# Reading mutations in a minibinder against a peptidase M15A domain protein

The starting design is a 69-residue minibinder that meets its target mainly through a loop and the beginning of its second helix. The target is a peptidase M15A C-terminal domain-containing protein, possibly just one domain of it.

Target sequence: MTIKSYYLLTDSRKQLSKNFIVNEFACHDGTLTVKIDSDLVTYLQKIRDYFGKPIIITSAYRTVVYNRKINGATYSKHTTGQAADFYIKGVNLLLVAQYAEKLGILGIGYYPTDKFVHIDTRKYKSYWKHLNRKNNEVYSFND

Starting design: MKEFKLTPEEERELRKKVKELPPDVDLEEAFKPPNDPEEFGPVKERLRERYGREFVSENFKDFVKRLRQ

A model of the two together, with the target as the first chain:
């Protein structure tokens, strides 16, 4: 885990990997500083390579203030720069969650109604399925 | 009331981590995804081995509430 800070006025188009630049991880509140865990980018690039289609990140880094404004979780990995919510056009979301598990990703949220997958680089397994406005614990997506 | 049996050292370590929780934390949601703070990962895994995943999931928050008293 290596969390780096970037500044959008100088780093916005900086390449983090083959298919990901800094700007894709920016907080939606207009904050110019972006925190990004390099392990998160590595996982996203592996997922991108496996499915062969663009990943659309809908939320990544969040400031604490912004996270609270949108009713995000108190201990959200978005606030440390360790999380991304994303989908892949034309790819079934359960398959994405299943592959993320096979990669050894320990933070995985499956949101079939909201149509995204959450991954994060936490050190102890926590998987969930969001359904009926509730997060239900999941042991595995590959059972 | 359900009870987890910890060694004295495990209880001391857990009480220290519980003391470091923000005073306004929502204990009903704190130990569920997507929260699930990493500091509690090791003790939760040991409890899962001793008591099973479902029992820990259902009772861990109440155990923490008692430790804060």
């Amino acid at each position: 885990m290596t969390i780096k800070s970037y500044y959008l006025l100088t780093d916005s188009r900086k390449q983090l990997s083959k298919n990901f630049i800094v700007n894709e991880f920016a907080c939606h509140d207009g904050t110019l500083t972006v925190k990004i865990d390099s392990d998160l980018v590595t996982y996203l690039q592996k997922i991108r390579d496996y499915f062969g289609k663009p990943i659309i990140i809908t939320s990544a880094y969040r400031t604490v203030v912004y996270n609270r404004k949108i009713n995000g979780a108190t201990y959200s990995k978005h606030t440390t720069g360790q999380a991304a919510d994303f989908y892949i056009k034309g790819v079934n979301l359960l398959l994405v969650a299943q592959y993320a598990e096979k990669l050894g990703i320990l933070g995985i949220g499956y949101y079939p109604t909201d149509k995204f997958v959450h991954i994060d680089t936490r050190k102890y397994k926590s998987y969930w399925k969001h359904l009926n406005r509730k997060n239900n614990e999941v042991y595995s997506f590959n059972d | 009331m359900k009870e987890f049996k910890l060694t004295p050292e495990e209880e001391r370590e857990l009480r220290k981590k519980v003391k470091e929780l923000p005073p306004d934390v929502d204990l009903e949601e704190a130990f569920k995804p997507p929260n699930d703070p990493e500091e509690f990962g090791p003790v939760k895994e040991r409890l899962r081995e001793r008591y099973g995943r479902e029992f820990v999931s259902e009772n861990f928050k109440d155990f923490v509430k008692r430790l804060r008293q």

The binder's loop, from Pro33 to Pro37, lies against target residues including Tyr75, Arg122, Ser126 and Trp128. From helix 2, Glu38 forms a salt bridge with target Lys77, and Pro42 rests on target Tyr124. Farther along, binder Arg53 and Ser57 reach target Tyr139 and Glu137, respectively.

All structures and binding outcomes here are computed predictions, not measurements. Each variant is made from, and compared with, the best design so far, called the incumbent.

## 1. P22I

What happens when P22I replaces a binder loop proline with isoleucine?

Result: The modelled interface deteriorates sharply. Pro22 only grazes target Tyr75, yet the variant cannot be placed reliably. The proline may matter because its ring restrains the loop's shape.

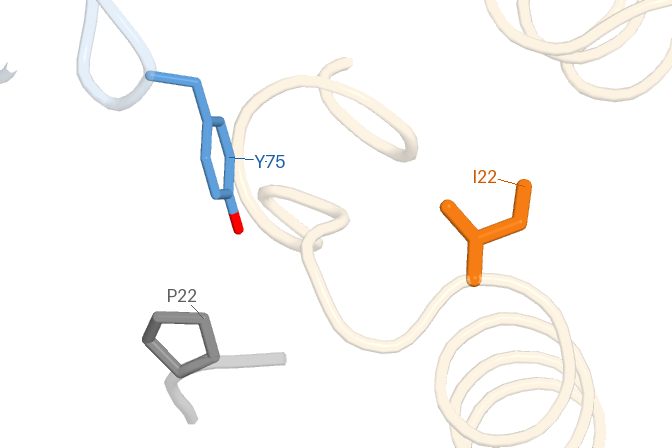
P22I laid onto the incumbent's pose near target Tyr75, with the old side chain gray, the new one orange and target residues blue. Each close-up shows one of several predicted models, with close polar atoms joined by dashes; the description keeps to bonds found in a majority of the models.

## 2. E39K

How does the charge reversal E39K in helix 2 fare?

Result: It is predicted to be very harmful. Binder Glu39 has no lasting target contact, but with lysine no dependable pose emerges. Positive charge may be unwelcome near the target's Lys77, Arg122 and Lys123.

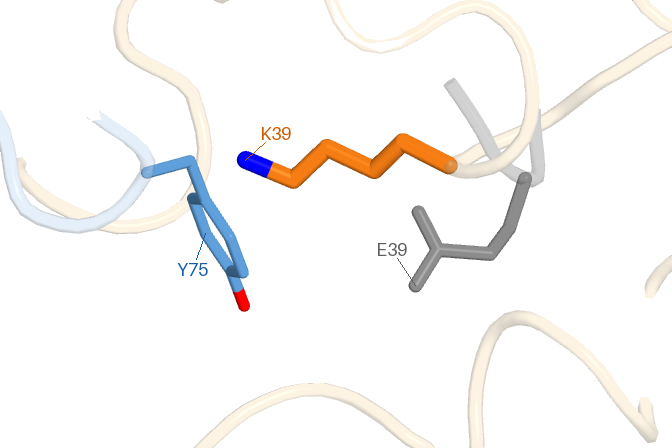
E39K laid onto the incumbent's pose, with target Tyr75.

## 3. L21Q and P34D

What follows when L21Q and P34D make two loop positions polar?

Result: The variant is expected to be a far weaker binder, and its placement is uncertain. In the incumbent, Leu21 merely brushes target Tyr75, while Pro34 sits against target Ala73 and Trp128 and hydrogen-bonds through its backbone to Arg122. Aspartate seems a poor match for that nonpolar packing, though neither mutation is isolated.

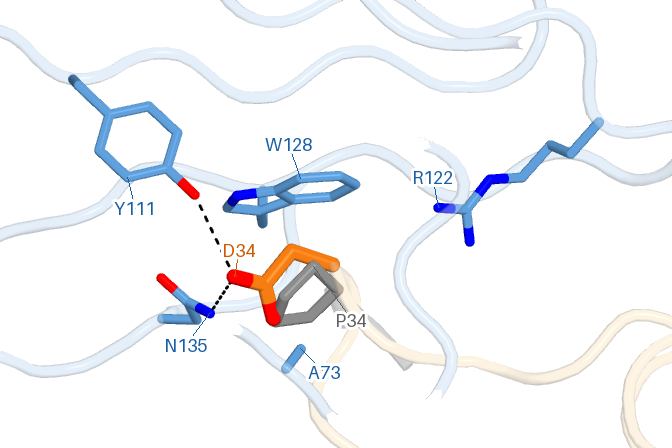
P34D among target Ala73, Tyr111, Arg122, Trp128 and Asn135.

## 4. N35D and L67V

What is the effect of N35D in the loop together with L67V in helix 3?

Result: The pair is expected to reduce affinity greatly, leaving no convincing pose. Binder Asn35 lies on target Tyr75 and hydrogen-bonds to the backbone of Thr74 and Tyr75, while its own backbone bonds to target Arg122. Binder Leu67 has no regular contact, so suspicion falls on N35D, but this variant cannot separate them.

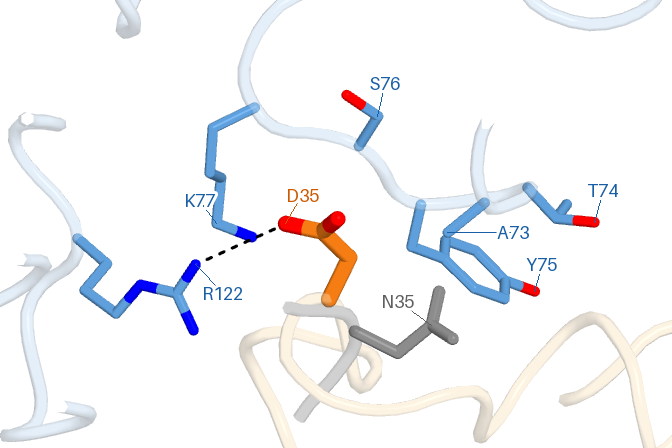
N35D beside target Ala73 to Lys77 and Arg122.

## 5. V56T

Does V56T, which puts a hydroxyl just before helix 3, change anything?

Result: It is predicted to be harmless but no real gain, and is not kept. Thr56 grazes target Glu137, where valine had no stable contact. Elsewhere, binder Pro33, Glu45 and Arg48 gain contacts while Val25, Asp36 and Glu38 lose some, perhaps an even trade.

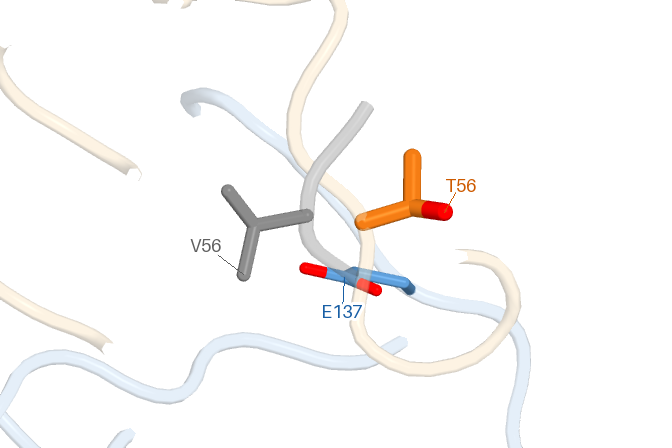
V56T near target Glu137, with the old binder laid onto the new pose.

## 6. D36E

D36E keeps a loop charge and adds one methylene. How does the design respond?

Result: The modelled interface deteriorates severely. Binder Asp36 touches and hydrogen-bonds to target Ser126, whereas the glutamate variant finds no reliable pose. Since charge is unchanged, the site probably depends on aspartate's shorter reach.

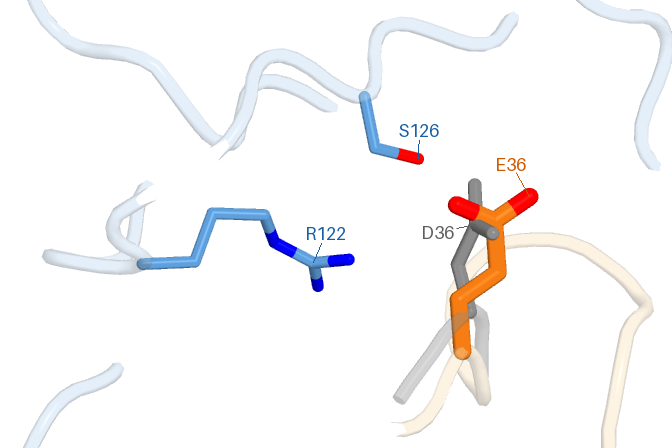
D36E with target Arg122 and Ser126.

## 7. P37M

What does P37M do at the end of the loop?

Result: It is expected to reduce affinity. Methionine rests on target Tyr75, as proline does. Binder Asp36 gains a salt bridge to target Arg122, but Asn35 loses its backbone bond to that residue, and binder Val25 and Asp36 lose packing. Flexible methionine may seat the loop less well.

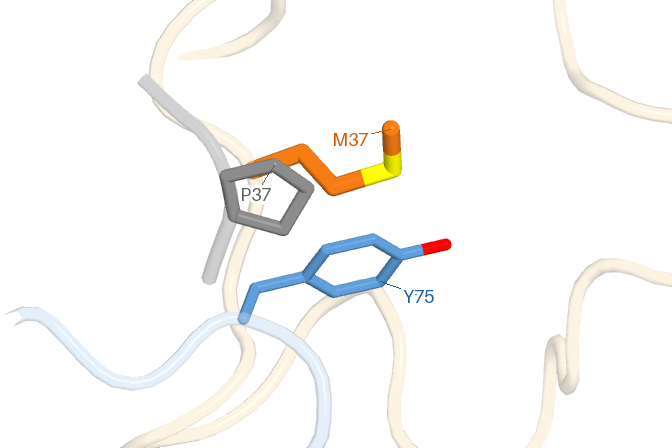
P37M against target Tyr75.

## 8. N35D and P37A

How does the loop take N35D combined with P37A?

Result: The combination is predicted to be very harmful. Both original residues lie against target Tyr75, and the variant has no trustworthy pose. An added charge and a smaller side chain could each disturb that patch, and their shares are unresolved.

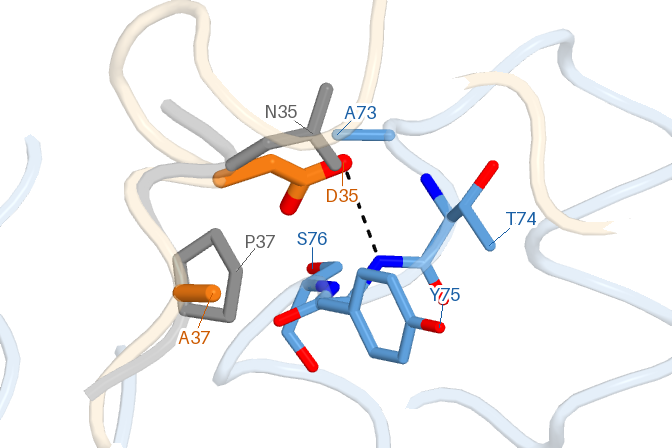
N35D and P37A beside target Ala73 to Ser76.

## 9. P22I and V25W

What if P22I comes with a bulky aromatic loop mutation, V25W?

Result: This is expected to be a much weaker binder. The incumbent's Val25 leans on target Tyr75, with Pro22 at the fringe, but the variant cannot be positioned with confidence. P22I behaves this way alone, so we learn only that tryptophan does not rescue it.

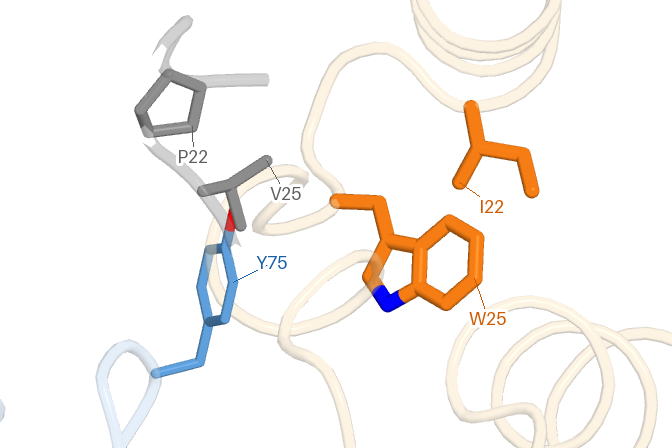
V25W and P22I laid onto the incumbent's pose near target Tyr75.

## 10. N35V and D36E

What comes of mutating adjacent loop residues with N35V and D36E?

Result: The modelled interface deteriorates greatly. The original side chains hydrogen-bond to target Thr74, Tyr75 and Ser126, and their replacements yield no credible pose. Because D36E alone does similar damage, valine cannot be judged here.

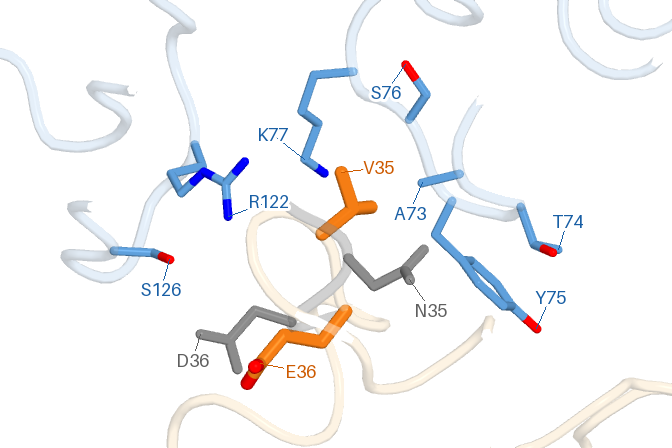
N35V and D36E with target Ala73 to Lys77, Arg122 and Ser126.

## 11. N35D

What does N35D do by itself?

Result: It is expected to reduce affinity drastically, enough to account for variants 4 and 8. The pose is again uncertain. Aspartate matches asparagine in size, so a likely problem is negative charge beside the backbone carbonyls of target Thr74 and Tyr75.

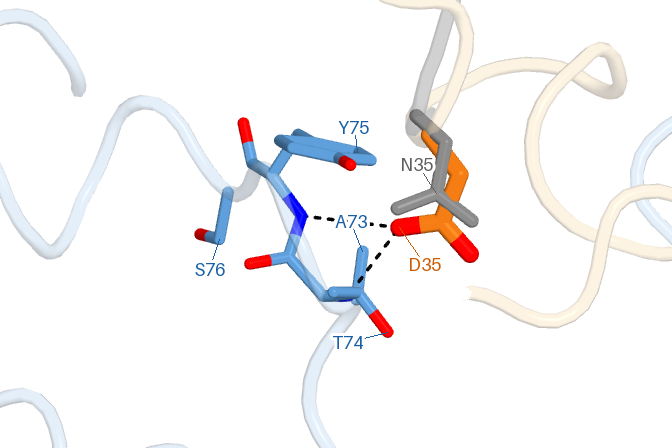
N35D beside target Ala73, Thr74, Tyr75 and Ser76.

## 12. E38Q

What happens when E38Q neutralizes a charge in helix 2?

Result: The mutation is predicted to be harmful, and the starting design remains the incumbent. Binder Glu38 pairs with target Lys77 and hydrogen-bonds to the backbone of Lys123. Glutamine has a similar shape but gives no assured pose, suggesting that the charge matters.

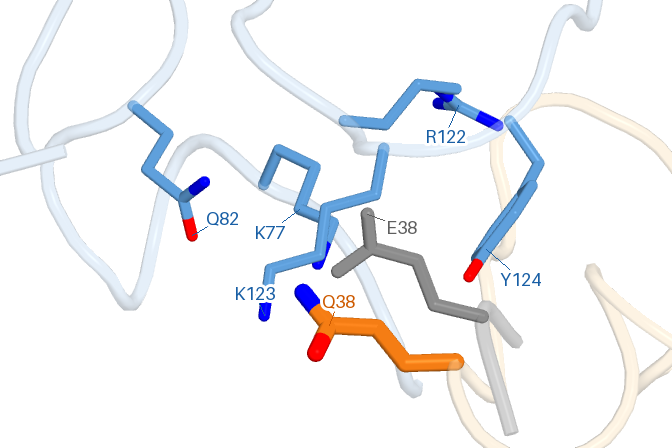
E38Q among target Lys77, Gln82, Arg122, Lys123 and Tyr124.

## 13. V56T and F63L

How does V56T fare alongside F63L in helix 3?

Result: The modelled interface improves, and both mutations enter the incumbent. Thr56 brushes target Glu137, while neither residue at position 63 holds a target contact. Binder Pro33 gains a backbone hydrogen bond to target Asn135, Glu45 meets target Tyr124, and Arg48 bonds to the backbone of target Lys125. Binder Val25, Asn35 and Asp36 give up contacts.

The same gains accompany V56T alone, without net benefit. F63L therefore seems to make the difference, by itself or with Thr56, although the contacts do not show how.

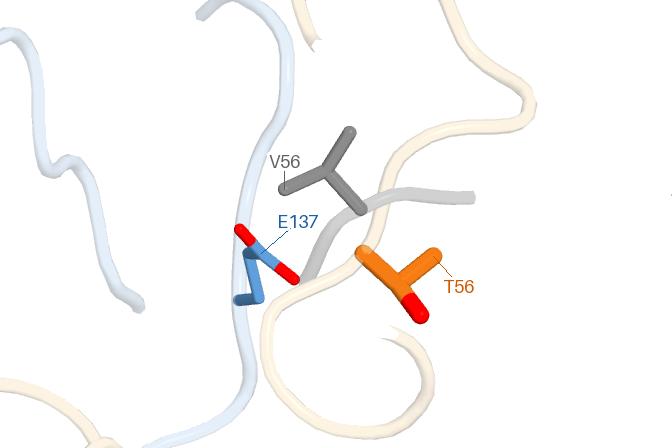
V56T and target Glu137, with the old binder laid onto the new pose.

## 14. E38I

What does a hydrophobic side chain do in helix 2, as in E38I?

Result: The variant is expected to be a weaker binder. Isoleucine forfeits the salt bridge to target Lys77 and makes no lasting contact, and binder Pro42 leaves target Tyr124. A new bridge from binder Glu39 to target Lys123 apparently cannot compensate.

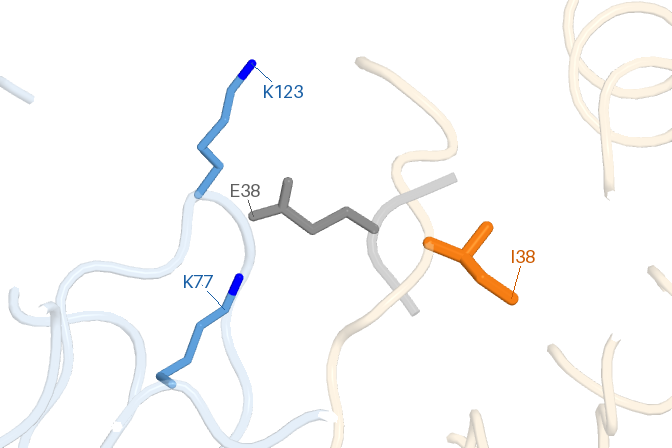
E38I with target Lys77 and Lys123.

## 15. P42D

How does P42D, farther along helix 2, affect the design?

Result: It is predicted to be harmful. Proline's packing against target Tyr124 gives way to a hydrogen bond from aspartate. Covering the tyrosine with nonpolar surface may be worth more than a bond that competes with water.

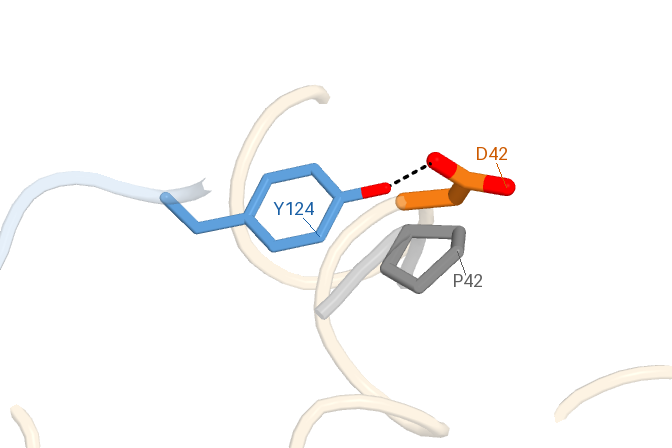
P42D against target Tyr124.

## 16. P37L

What happens when P37L places leucine at the loop's end?

Result: The mutation is expected to enhance affinity and is carried forward. Leucine lies on target Tyr75 just as proline does, so the contacts alone do not explain the gain. Its branched shape may suit the ring better than methionine, though P37M belongs to a different incumbent.

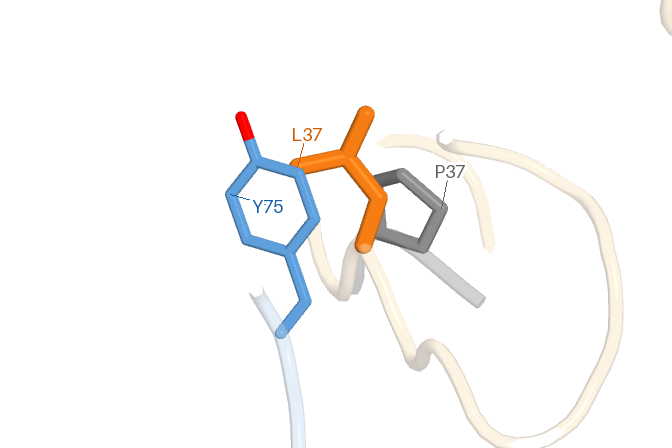
P37L against target Tyr75.

## 17. N35I

What follows when N35I exchanges the loop's amide side chain for a hydrocarbon?

Result: It is predicted to be helpful and joins the incumbent. Isoleucine gives up asparagine's hydrogen bonds and only skims target Ala73, Tyr75 and Arg122. Binder Pro33 now meets target Tyr127, Pro34 shifts from target Ala73 to Asn135, and Asp36 regains its bond to target Ser126. Binder Pro33 and Arg48 lose the hydrogen bonds acquired in variant 13. The benefit may come from the loop settling differently.

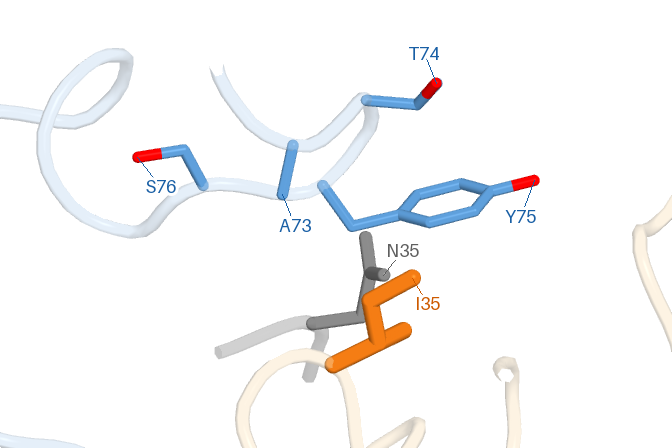
N35I beside target Ala73 to Ser76.

## 18. I35R

How does a long, positive side chain fare at that position, with I35R?

Result: The modelled interface deteriorates, so Ile35 stays. Arginine lies more fully on target Tyr75 than isoleucine does, but binder Leu37 loses its contact there. The two side chains may compete for one ring.

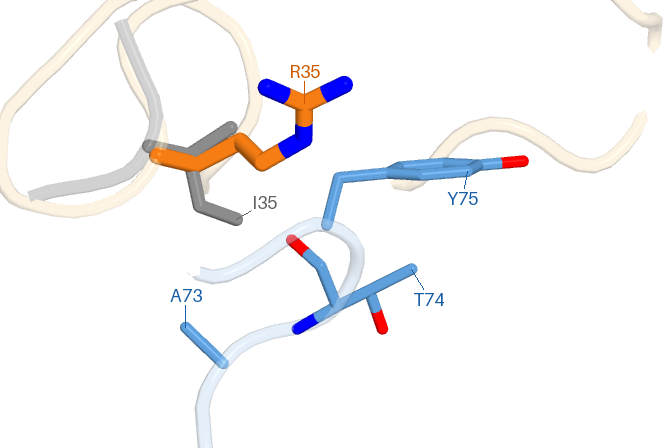
I35R with target Ala73, Thr74 and Tyr75.

## The final design

The best design is variant 17, carrying N35I, P37L, V56T and F63L. It is expected to be a far stronger binder than the start, and its interface is predicted with confidence.

Final sequence: MKEFKLTPEEERELRKKVKELPPDVDLEEAFKPPIDLEEFGPVKERLRERYGREFTSENFKDLVKRLRQ

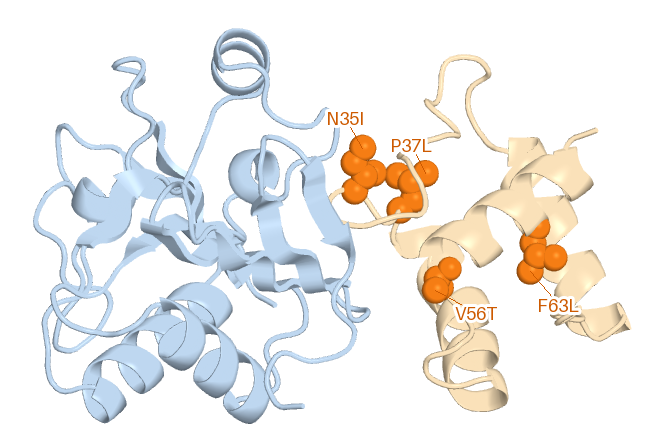
The whole final complex, with the target pale blue, the binder pale orange and side chains that differ from the start as orange spheres.

## What this target wants from a binder

The predictions favor nonpolar side chains against the target's aromatic residues: binder Pro33 and Pro34 on Trp128, Leu37 on Tyr75, and Pro42 on Tyr124. They also favor two well-placed binder acids, the short Asp36 at target Ser126 and Glu38 at target Lys77. Further modelled contacts, untested by mutation, join binder Glu45 to target Tyr124, Arg48 and Ser57 to target Glu137, and Arg53 to target Tyr139 and Asp143.

At binder position 35, the predictions prefer isoleucine to asparagine or arginine and strongly disfavor aspartate. They also argue against lengthening Asp36, neutralizing Glu38, or placing methionine at 37 or aspartate at 42. Binder residues with little direct contact count too: the predictions favor keeping Pro22, avoiding lysine at 39, and pairing Leu63 with Thr56.